Q: What is the target?

A: It is a Paenibacillus protein related to the DNA ligase LigA, possibly a single domain. The binder is an antibody Fv.

Q: Here is the target sequence: MISLENEVRELIKRRRNQVLIHSIIYYRYGTSVIDDKKFDEWAYQLAALQLQYPEISEQCPYAQEFKGFDGTTGYHLPMYDSELLSKALYIIQISQQFNKEQPGGHAG

And here is the starting design: VH: QVQLVESGGNVVQPGRSLRLSCTASGFDSRKRARHWVRQAPDKGLEWVAIIGKSGIGQFYADSVKGRFTISRDNSKDTLYLQMNSLRAEDTAVYYCAKSFSYGRFYEYLDVWGQGTTVTVSS VL: DIQMTQSPSTLSASVGDRVTITCRASQSMRLLGAWYQQKPGKAPKLLIYKISKKASGVPSRFSGSGSGTEFTLTISGLQPDDFATYYCQQKSDQITFGQGTKVEIK

Here is the predicted structure of the unmutated complex.
Amino acid sequence: MISLENEVRELIKRRRNQVLIHSIIYYRYGTSVIDDKKFDEWAYQLAALQLQYPEISEQCPYAQEFKGFDGTTGYHLPMYDSELLSKALYIIQISQQFNKEQPGGHAG
Amino acid sequence: QVQLVESGGNVVQPGRSLRLSCTASGFDSRKRARHWVRQAPDKGLEWVAIIGKSGIGQFYADSVKGRFTISRDNSKDTLYLQMNSLRAEDTAVYYCAKSFSYGRFYEYLDVWGQGTTVTVSS
Amino acid sequence: DIQMTQSPSTLSASVGDRVTITCRASQSMRLLGAWYQQKPGKAPKLLIYKISKKASGVPSRFSGSGSGTEFTLTISGLQPDDFATYYCQQKSDQITFGQGTKVEIK
Repeated sequence: MISLENEVRELIKRRRNQVLIHSIIYYRYGTSVIDDKKFDEWAYQLAALQLQYPEISEQCPYAQEFKGFDGTTGYHLPMYDSELLSKALYIIQISQQFNKEQPGGHAG
Repeated sequence: QVQLVESGGNVVQPGRSLRLSCTASGFDSRKRARHWVRQAPDKGLEWVAIIGKSGIGQFYADSVKGRFTISRDNSKDTLYLQMNSLRAEDTAVYYCAKSFSYGRFYEYLDVWGQGTTVTVSS
Repeated sequence: DIQMTQSPSTLSASVGDRVTITCRASQSMRLLGAWYQQKPGKAPKLLIYKISKKASGVPSRFSGSGSGTEFTLTISGLQPDDFATYYCQQKSDQITFGQGTKVEIK
């Protein structure tokens, strides 16, 4: 019971960060590092978790910003949080480095 | 067979209210974000509002914020636009439209109704 | 507000011509740019989304491209059915449309 609640809490937190970061990558930085299907899967899973576990959801970060989030819009998601902007840029940079590597390259 | 049909357009005086409806058929409208877009006579398109599938997430263009309310009744496959404090510049054909995709691509409008005309004049 | 400038406002062309319509935004264009076609008395129809992807049922003569603050719609081999008004679209803080380009018979 406590372990399940912690798992749900961590998943909501993770999915909120994923939706926020990848929305910033798309809308603020004009690029994409995950495909549309993966983003949609995360967005809908988050919406379902928020509906199924409303008390846990309200305890997690960004609860107010995700109020009413149903996976079909992201219109009011915060796009100006400096920490999220930095994470988004970092993820773009890592993705660009990975794409420059030769196929089949390994460390060692 | 996929269809959106607007109704409720009329001629009204400034300051009055009007409610537009949009009935959907031929697709599962309950799973899509829905939009209103308007077009003044001989002018371009102006996005007005969007509502998410649950009806809770509602967002508006600055030109109508505080005066218009978007809502939906999923049991009737119907979208609404309540327009209060109407002004001459609200005179337009009002289209309802649905989002093309889910998630972050909700701004692409793949199915549009034929429109309903609102005229605001003395 | 994002400012959208669409050019030209009116374009005269003949059947068979290649035509190009340009949309310029005050901010960098993301993967979100779209194009709509509207005929008189009709609702708009989605042609292109995500800069260059064709919507379902759109003829191959329509293509989109762009980078930075500018994106274009190209019609290769203009047909009679293509004489219409075209609107670009972008989203930043709000969904915005260009002012339109009317493509007329020369």

Where is the site?

A: It combines helical residues, including Tyr26, Tyr27, Asp36 and Phe39, with a loop running from Lys67 to Tyr80. Numbering is sequential along each chain. Antibody residues are marked heavy or light, and unmarked residues are the target's. All structures and effects here come from computation, with no experimental measurement. Each design is compared with the template, the best design so far.

Q: What does heavy Lys53Asn do to complex formation?

A: Complex formation is predicted to be disfavoured. In CDR-H2, both side chains lie against Asp70 and Thr72, and both backbones hydrogen bond to them. The contacts do not explain the loss, though a positive charge near Asp70 may be useful.

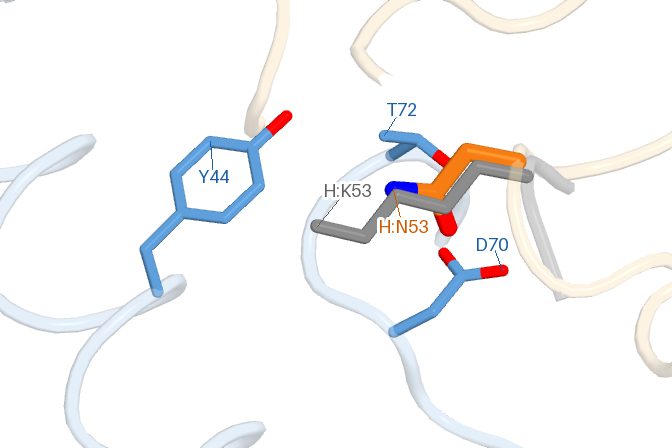
Heavy Lys53Asn is shown by Asp70 and Thr72, with the old side chain gray, the new one orange and target residues blue. Here and below, any dashes link polar atoms that lie close in one sampled model; some don't hold up in repeat predictions, and the text doesn't count them.

Q: In which direction does heavy Ile50Ser + Phe59Leu move binding?

A: Downward: predicted binding deteriorates. Both CDR-H2 residues originally rest against Tyr75. Heavy Ser50 loses that contact, while heavy Leu59 keeps it but gives up His76. Heavy Trp47 also leaves Tyr75, so the smaller pair probably provides too little hydrophobic cover for this ring.

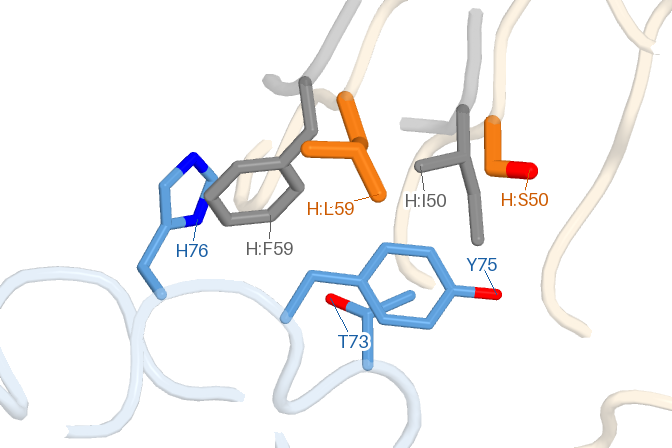
Heavy Ile50Ser + Phe59Leu is shown with Thr73, Tyr75 and His76.

Q: What's the verdict on heavy Gly52Pro + Gly103Arg?

A: Very unfavourable: predicted binding is much weaker. Heavy Gly52 skims the loop around Thr72, and heavy Gly103 in CDR-H3 makes a backbone-to-backbone hydrogen bond with Gly71. The variant cannot be placed reliably on the target. A rigid proline or a bulky arginine could each spoil so close an approach.

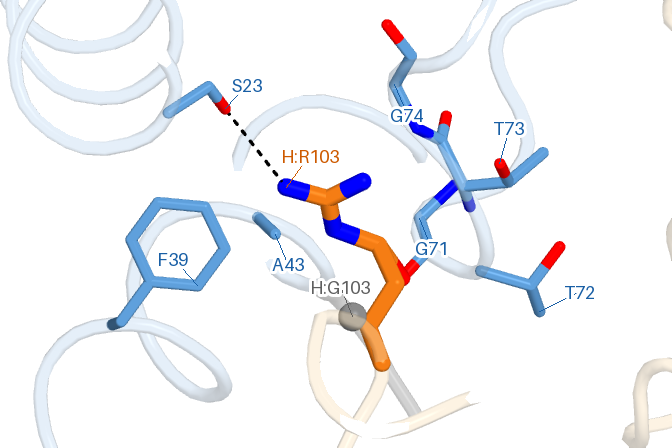
Heavy Gly103Arg is shown with Phe39 and the stretch from Gly71 to Gly74.

Q: Is the effect of heavy Ile56Gly + light Lys91Val on affinity positive, negative or null?

A: Positive in the prediction, and this becomes the template. Heavy position 56 loosens its contact with Gly68, and light position 91, in CDR-L3, now only grazes Tyr27 and Tyr75. Meanwhile the backbone of heavy Gly57 gains a hydrogen bond to Thr73, and heavy Phe59 settles against the same residue. Glycine may let CDR-H2 fit better, or valine may remove an awkward charge between two rings.

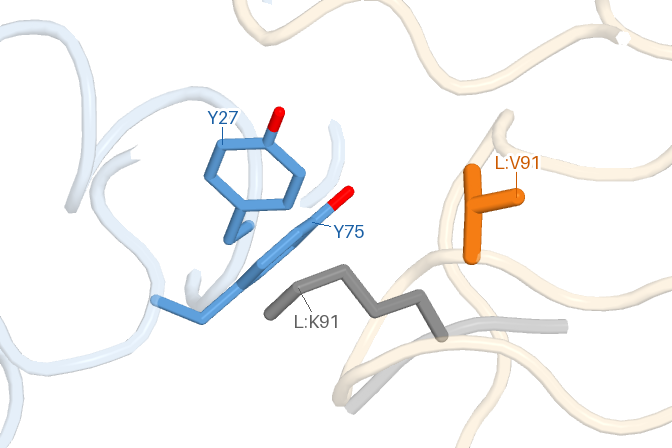
Light Lys91Val is shown with Tyr27 and Tyr75.

Q: How does heavy Glu107Gly + light Leu32Thr bind compared with the template?

A: It is predicted to bind more weakly. Heavy Glu107 in CDR-H3 hydrogen bonds to Tyr27 and lies against it, which glycine cannot reproduce. Light Thr32 in CDR-L1 keeps the leucine's contacts with Tyr26 and Tyr27 and adds a hydrogen bond to Tyr26. Losing the glutamate is a plausible cause, though it is not tested alone.

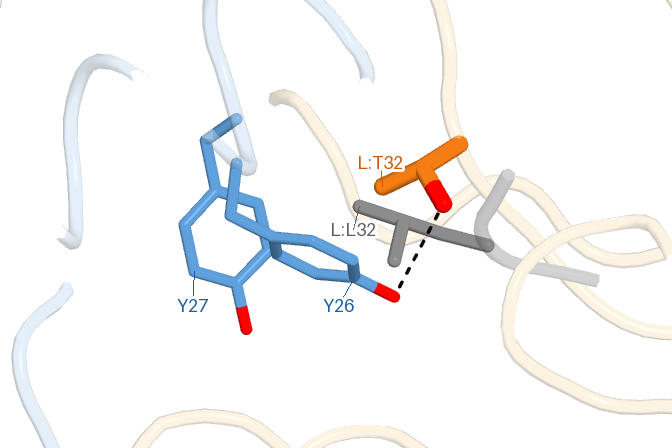
Light Leu32Thr is shown with Tyr26 and Tyr27.

Q: Is heavy Gly57Trp + light Arg30Lys better or worse at binding?

A: It is predicted to be far worse. Tryptophan reaches Asp70 and His76, but the backbone hydrogen bond to Thr73 disappears, and heavy Ile50 and heavy Phe59 lose Thr73 too. In CDR-L1, lysine keeps the arginine's contact with Gly30 but not with Tyr29. The large ring may push CDR-H2 out of place.

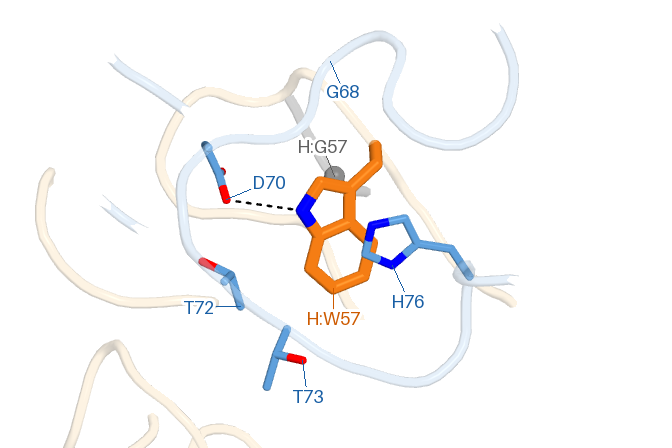
Heavy Gly57Trp is shown with Asp70, Thr73 and His76.

Q: What outcome is expected for light Ser92Leu?

A: Complex formation is predicted to be strongly disfavoured. This CDR-L3 serine only brushes Tyr27, whereas leucine presses against it. The contacts give no clear reason for the drop, but they show that added hydrophobic contact need not help.

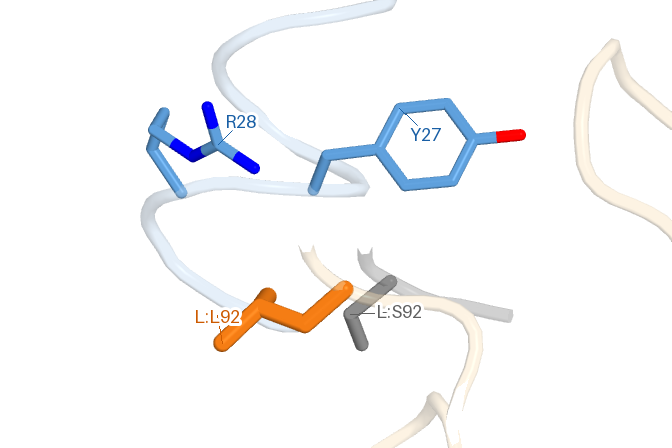
Light Ser92Leu is shown with Tyr27 and Arg28.

Q: Which way does binding go with heavy Tyr102Val + Tyr106His?

A: Upward: predicted binding improves, and both CDR-H3 changes enter the template. Heavy Tyr102 has little hold on Asp40, and valine makes no lasting contact. Heavy His106 retains Thr72 but drops the tyrosine's hydrogen bond and packing with Tyr44, while light Ile95 gains contact with Tyr75. Smaller side chains may ease the fit, although neither change can be credited alone.

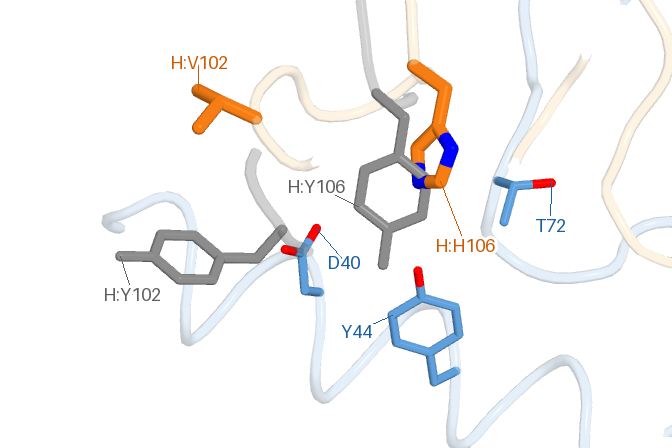
Heavy Tyr102Val + Tyr106His is shown with Asp40, Tyr44 and Thr72.

Q: What's the verdict on heavy Glu107Ile + light Lys50Ile?

A: Very unfavourable, with much weaker predicted binding. Heavy Ile107 touches Tyr75 in place of the hydrogen bond to Tyr27. Light Ile50, in CDR-L2, trades a salt bridge with Asp36 for contact with Tyr26 and Tyr27. Hydrophobic contact apparently cannot replace these polar pairings.

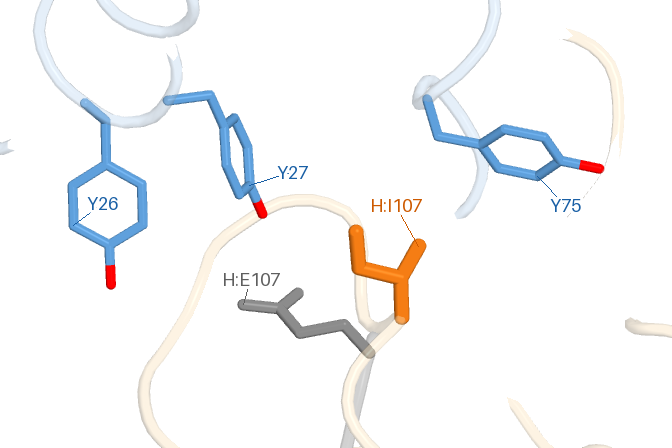
Heavy Glu107Ile is shown with Tyr26, Tyr27 and Tyr75.

Q: Does heavy Gly57Gln have a positive, negative or null effect on affinity?

A: The predicted effect is positive, and glutamine joins the template. Glycine offers just a backbone hydrogen bond to Thr73. Glutamine also bonds to Thr73, adds hydrogen bonds to the backbone of Glu65 and Lys67, and nestles against Gly68, Phe69 and His76. A slender, flexible side chain with a polar tip seems to suit this part of the loop.

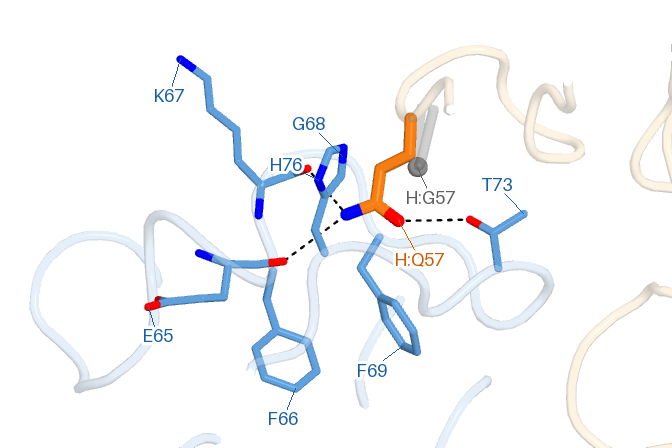
Heavy Gly57Gln is shown with Glu65 to Phe69, Thr73 and His76.

Q: How does heavy Phe105Leu + light Gln94Leu compare with the template?

A: It is predicted to bind much more weakly. Heavy Phe105 in CDR-H3 is surrounded by Tyr27, Phe39, Phe69, Leu77 and the stretch from Gly71 to Gly74. Leucine there contacts only Asp36. Light Leu94 makes fuller contact with Tyr75 than glutamine does. Emptying the aromatic pocket is the likelier cause.

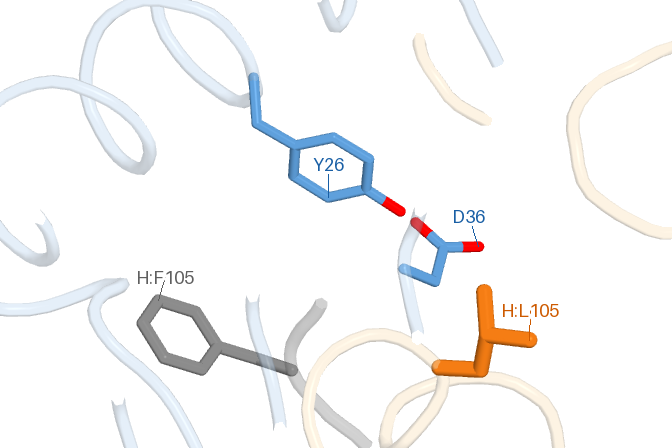
Heavy Phe105Leu is shown with Tyr26 and Asp36, with the old binder laid onto the new pose.

Q: Does light Lys50His + Ile95Trp bind better or worse?

A: Far worse, according to the prediction. Histidine touches Tyr26 but loses the salt bridge with Asp36. In CDR-L3, tryptophan keeps the isoleucine's contact with Tyr75 and extends to Thr73, while heavy Ile50 loses both. Lost charge pairing and crowding may each contribute.

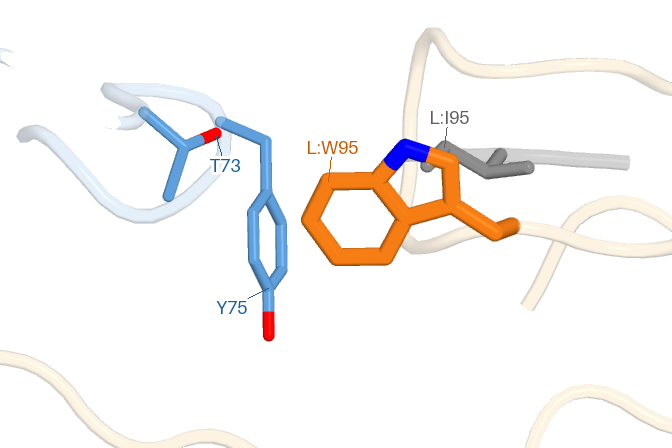
Light Ile95Trp is shown with Thr73 and Tyr75.

Q: What does heavy Gln57Glu do to complex formation?

A: It is predicted to leave it essentially unaffected, so the template stays. Glutamate keeps the Thr73 hydrogen bond and the contacts with Gly68 and His76, but loses Phe69 and the bonds to the Glu65 and Lys67 backbone. Those bonds therefore seem to matter less than shape and the link to Thr73.

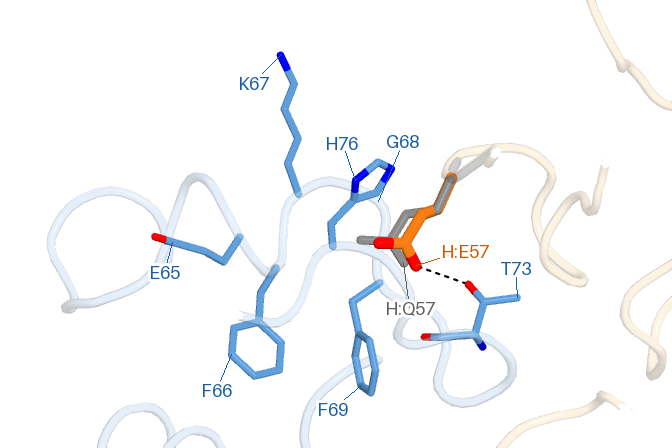
Heavy Gln57Glu is shown with Glu65 to Phe69, Thr73 and His76.

Q: In which direction does light Gln27His move binding?

A: No real shift is predicted, and the template is kept. Neither side chain at this CDR-L1 position stays in contact with the target, so there is probably little to gain or lose.

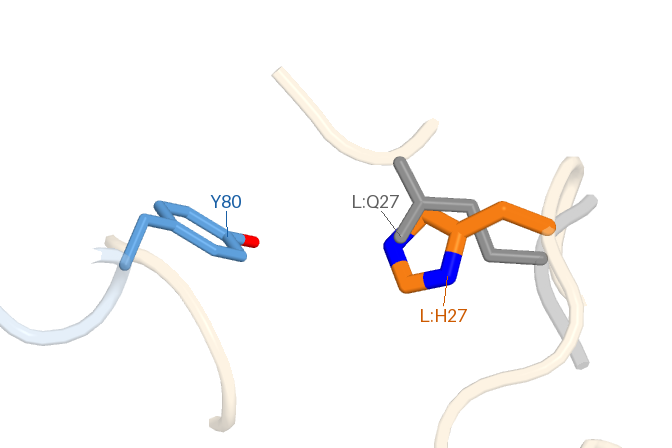
Light Gln27His is shown with Tyr80.

Q: What's the verdict on heavy Gln57Tyr?

A: Very unfavourable: much weaker binding is predicted. Tyrosine lies against Gly68, Phe69 and Thr73 but makes none of the glutamine's hydrogen bonds. Backbone bonds also vanish from heavy Gln58 to His76, heavy Phe105 to Tyr27 and light Ser92 to Arg28. As may happen with tryptophan, a bulky ring here seems to unsettle the wider interface.

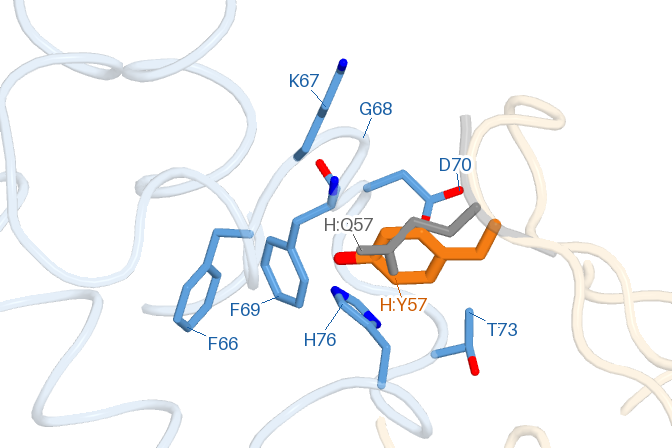
Heavy Gln57Tyr is shown with Gly68, Phe69, Thr73 and His76.

Q: Is the effect of heavy Lys53Arg + Ser54Thr on affinity positive, negative or null?

A: About null in the prediction, so neither change is adopted. Arginine keeps the lysine's contacts with Asp70 and Thr72, adding Tyr44 and another bond to the Asp70 backbone. Threonine hydrogen bonds to Asp70 just as serine does. Preserving the charge and the hydroxyl appears sufficient.

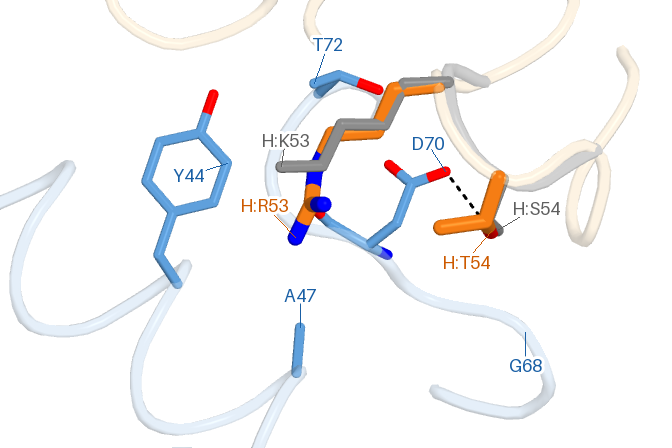
Heavy Lys53Arg + Ser54Thr is shown with Tyr44, Asp70 and Thr72.

Q: How does heavy Arg104Ile + light Arg30Trp bind relative to the template?

A: It is predicted to bind far more weakly, in a shifted pose. Heavy Arg104 forms a salt bridge with Asp36, bonds to the backbone of His22 and Ile34, and lies against Tyr26 and Phe39. Isoleucine loses those polar links and sits among Phe39, Phe69 and Thr73. Light Trp30 moves from Gly30 to Arg28 and Tyr29, and heavy Gln57 loses its hydrogen bonds. The CDR-H3 arginine probably helps fix the orientation, though the two changes are not separated.

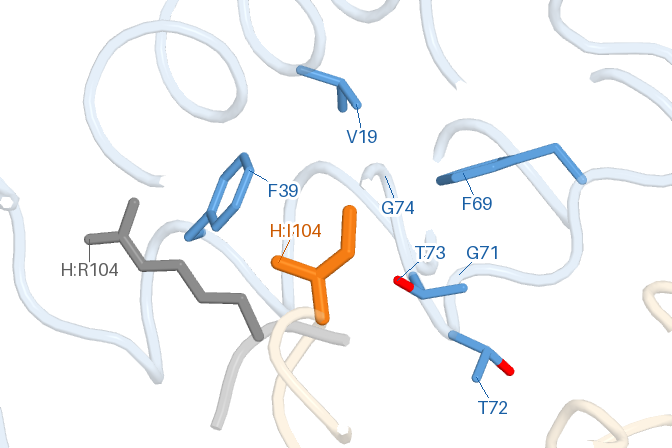
Heavy Arg104Ile is shown with Phe39, Phe69 and Gly71 to Gly74.

Q: Which design is best overall?

A: The template carrying heavy Ile56Gly + Gly57Gln + Tyr102Val + Tyr106His and light Lys91Val. It is predicted to bind far better than the starting design, with a confidently modelled interface.

Its sequence is: VH: QVQLVESGGNVVQPGRSLRLSCTASGFDSRKRARHWVRQAPDKGLEWVAIIGKSGGQQFYADSVKGRFTISRDNSKDTLYLQMNSLRAEDTAVYYCAKSFSVGRFHEYLDVWGQGTTVTVSS VL: DIQMTQSPSTLSASVGDRVTITCRASQSMRLLGAWYQQKPGKAPKLLIYKISKKASGVPSRFSGSGSGTEFTLTISGLQPDDFATYYCQQVSDQITFGQGTKVEIK

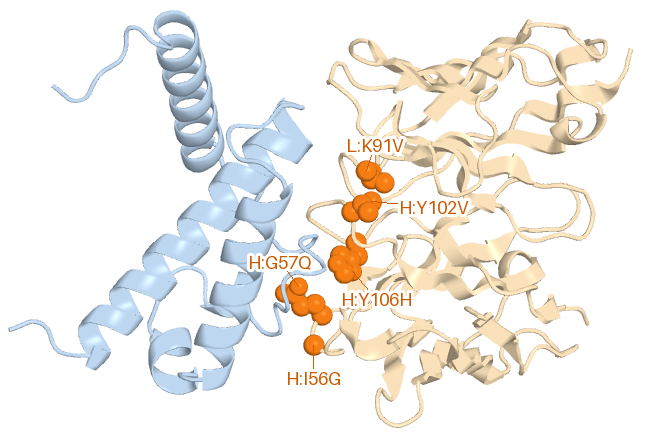
The whole final complex is shown with the target pale blue, the binder pale orange and the changed side chains as orange spheres.

Q: What does this target want from a binder?

A: The predictions favour an aromatic ring at heavy 105 in the pocket by Phe39 and Phe69, and positive charges at heavy 104 and light 50 facing Asp36. Heavy Glu107 supplies a polar partner for Tyr27, while heavy Ile50, heavy Phe59 and light Ile95 cover Tyr75. Much of this is inferred from paired changes.

Along the target's loop, they favour lysine or arginine at heavy 53, a small hydroxyl side chain at heavy 54, and glutamine or glutamate at heavy 57. The smaller residues at heavy 56, 102 and 106 and light 91 are favoured in the pairs tried.

They disfavour bulky rings at heavy 57, leucine at light 92, replacing the glycines at heavy 52 and 103 together, and trading the charged anchors for hydrophobic contact.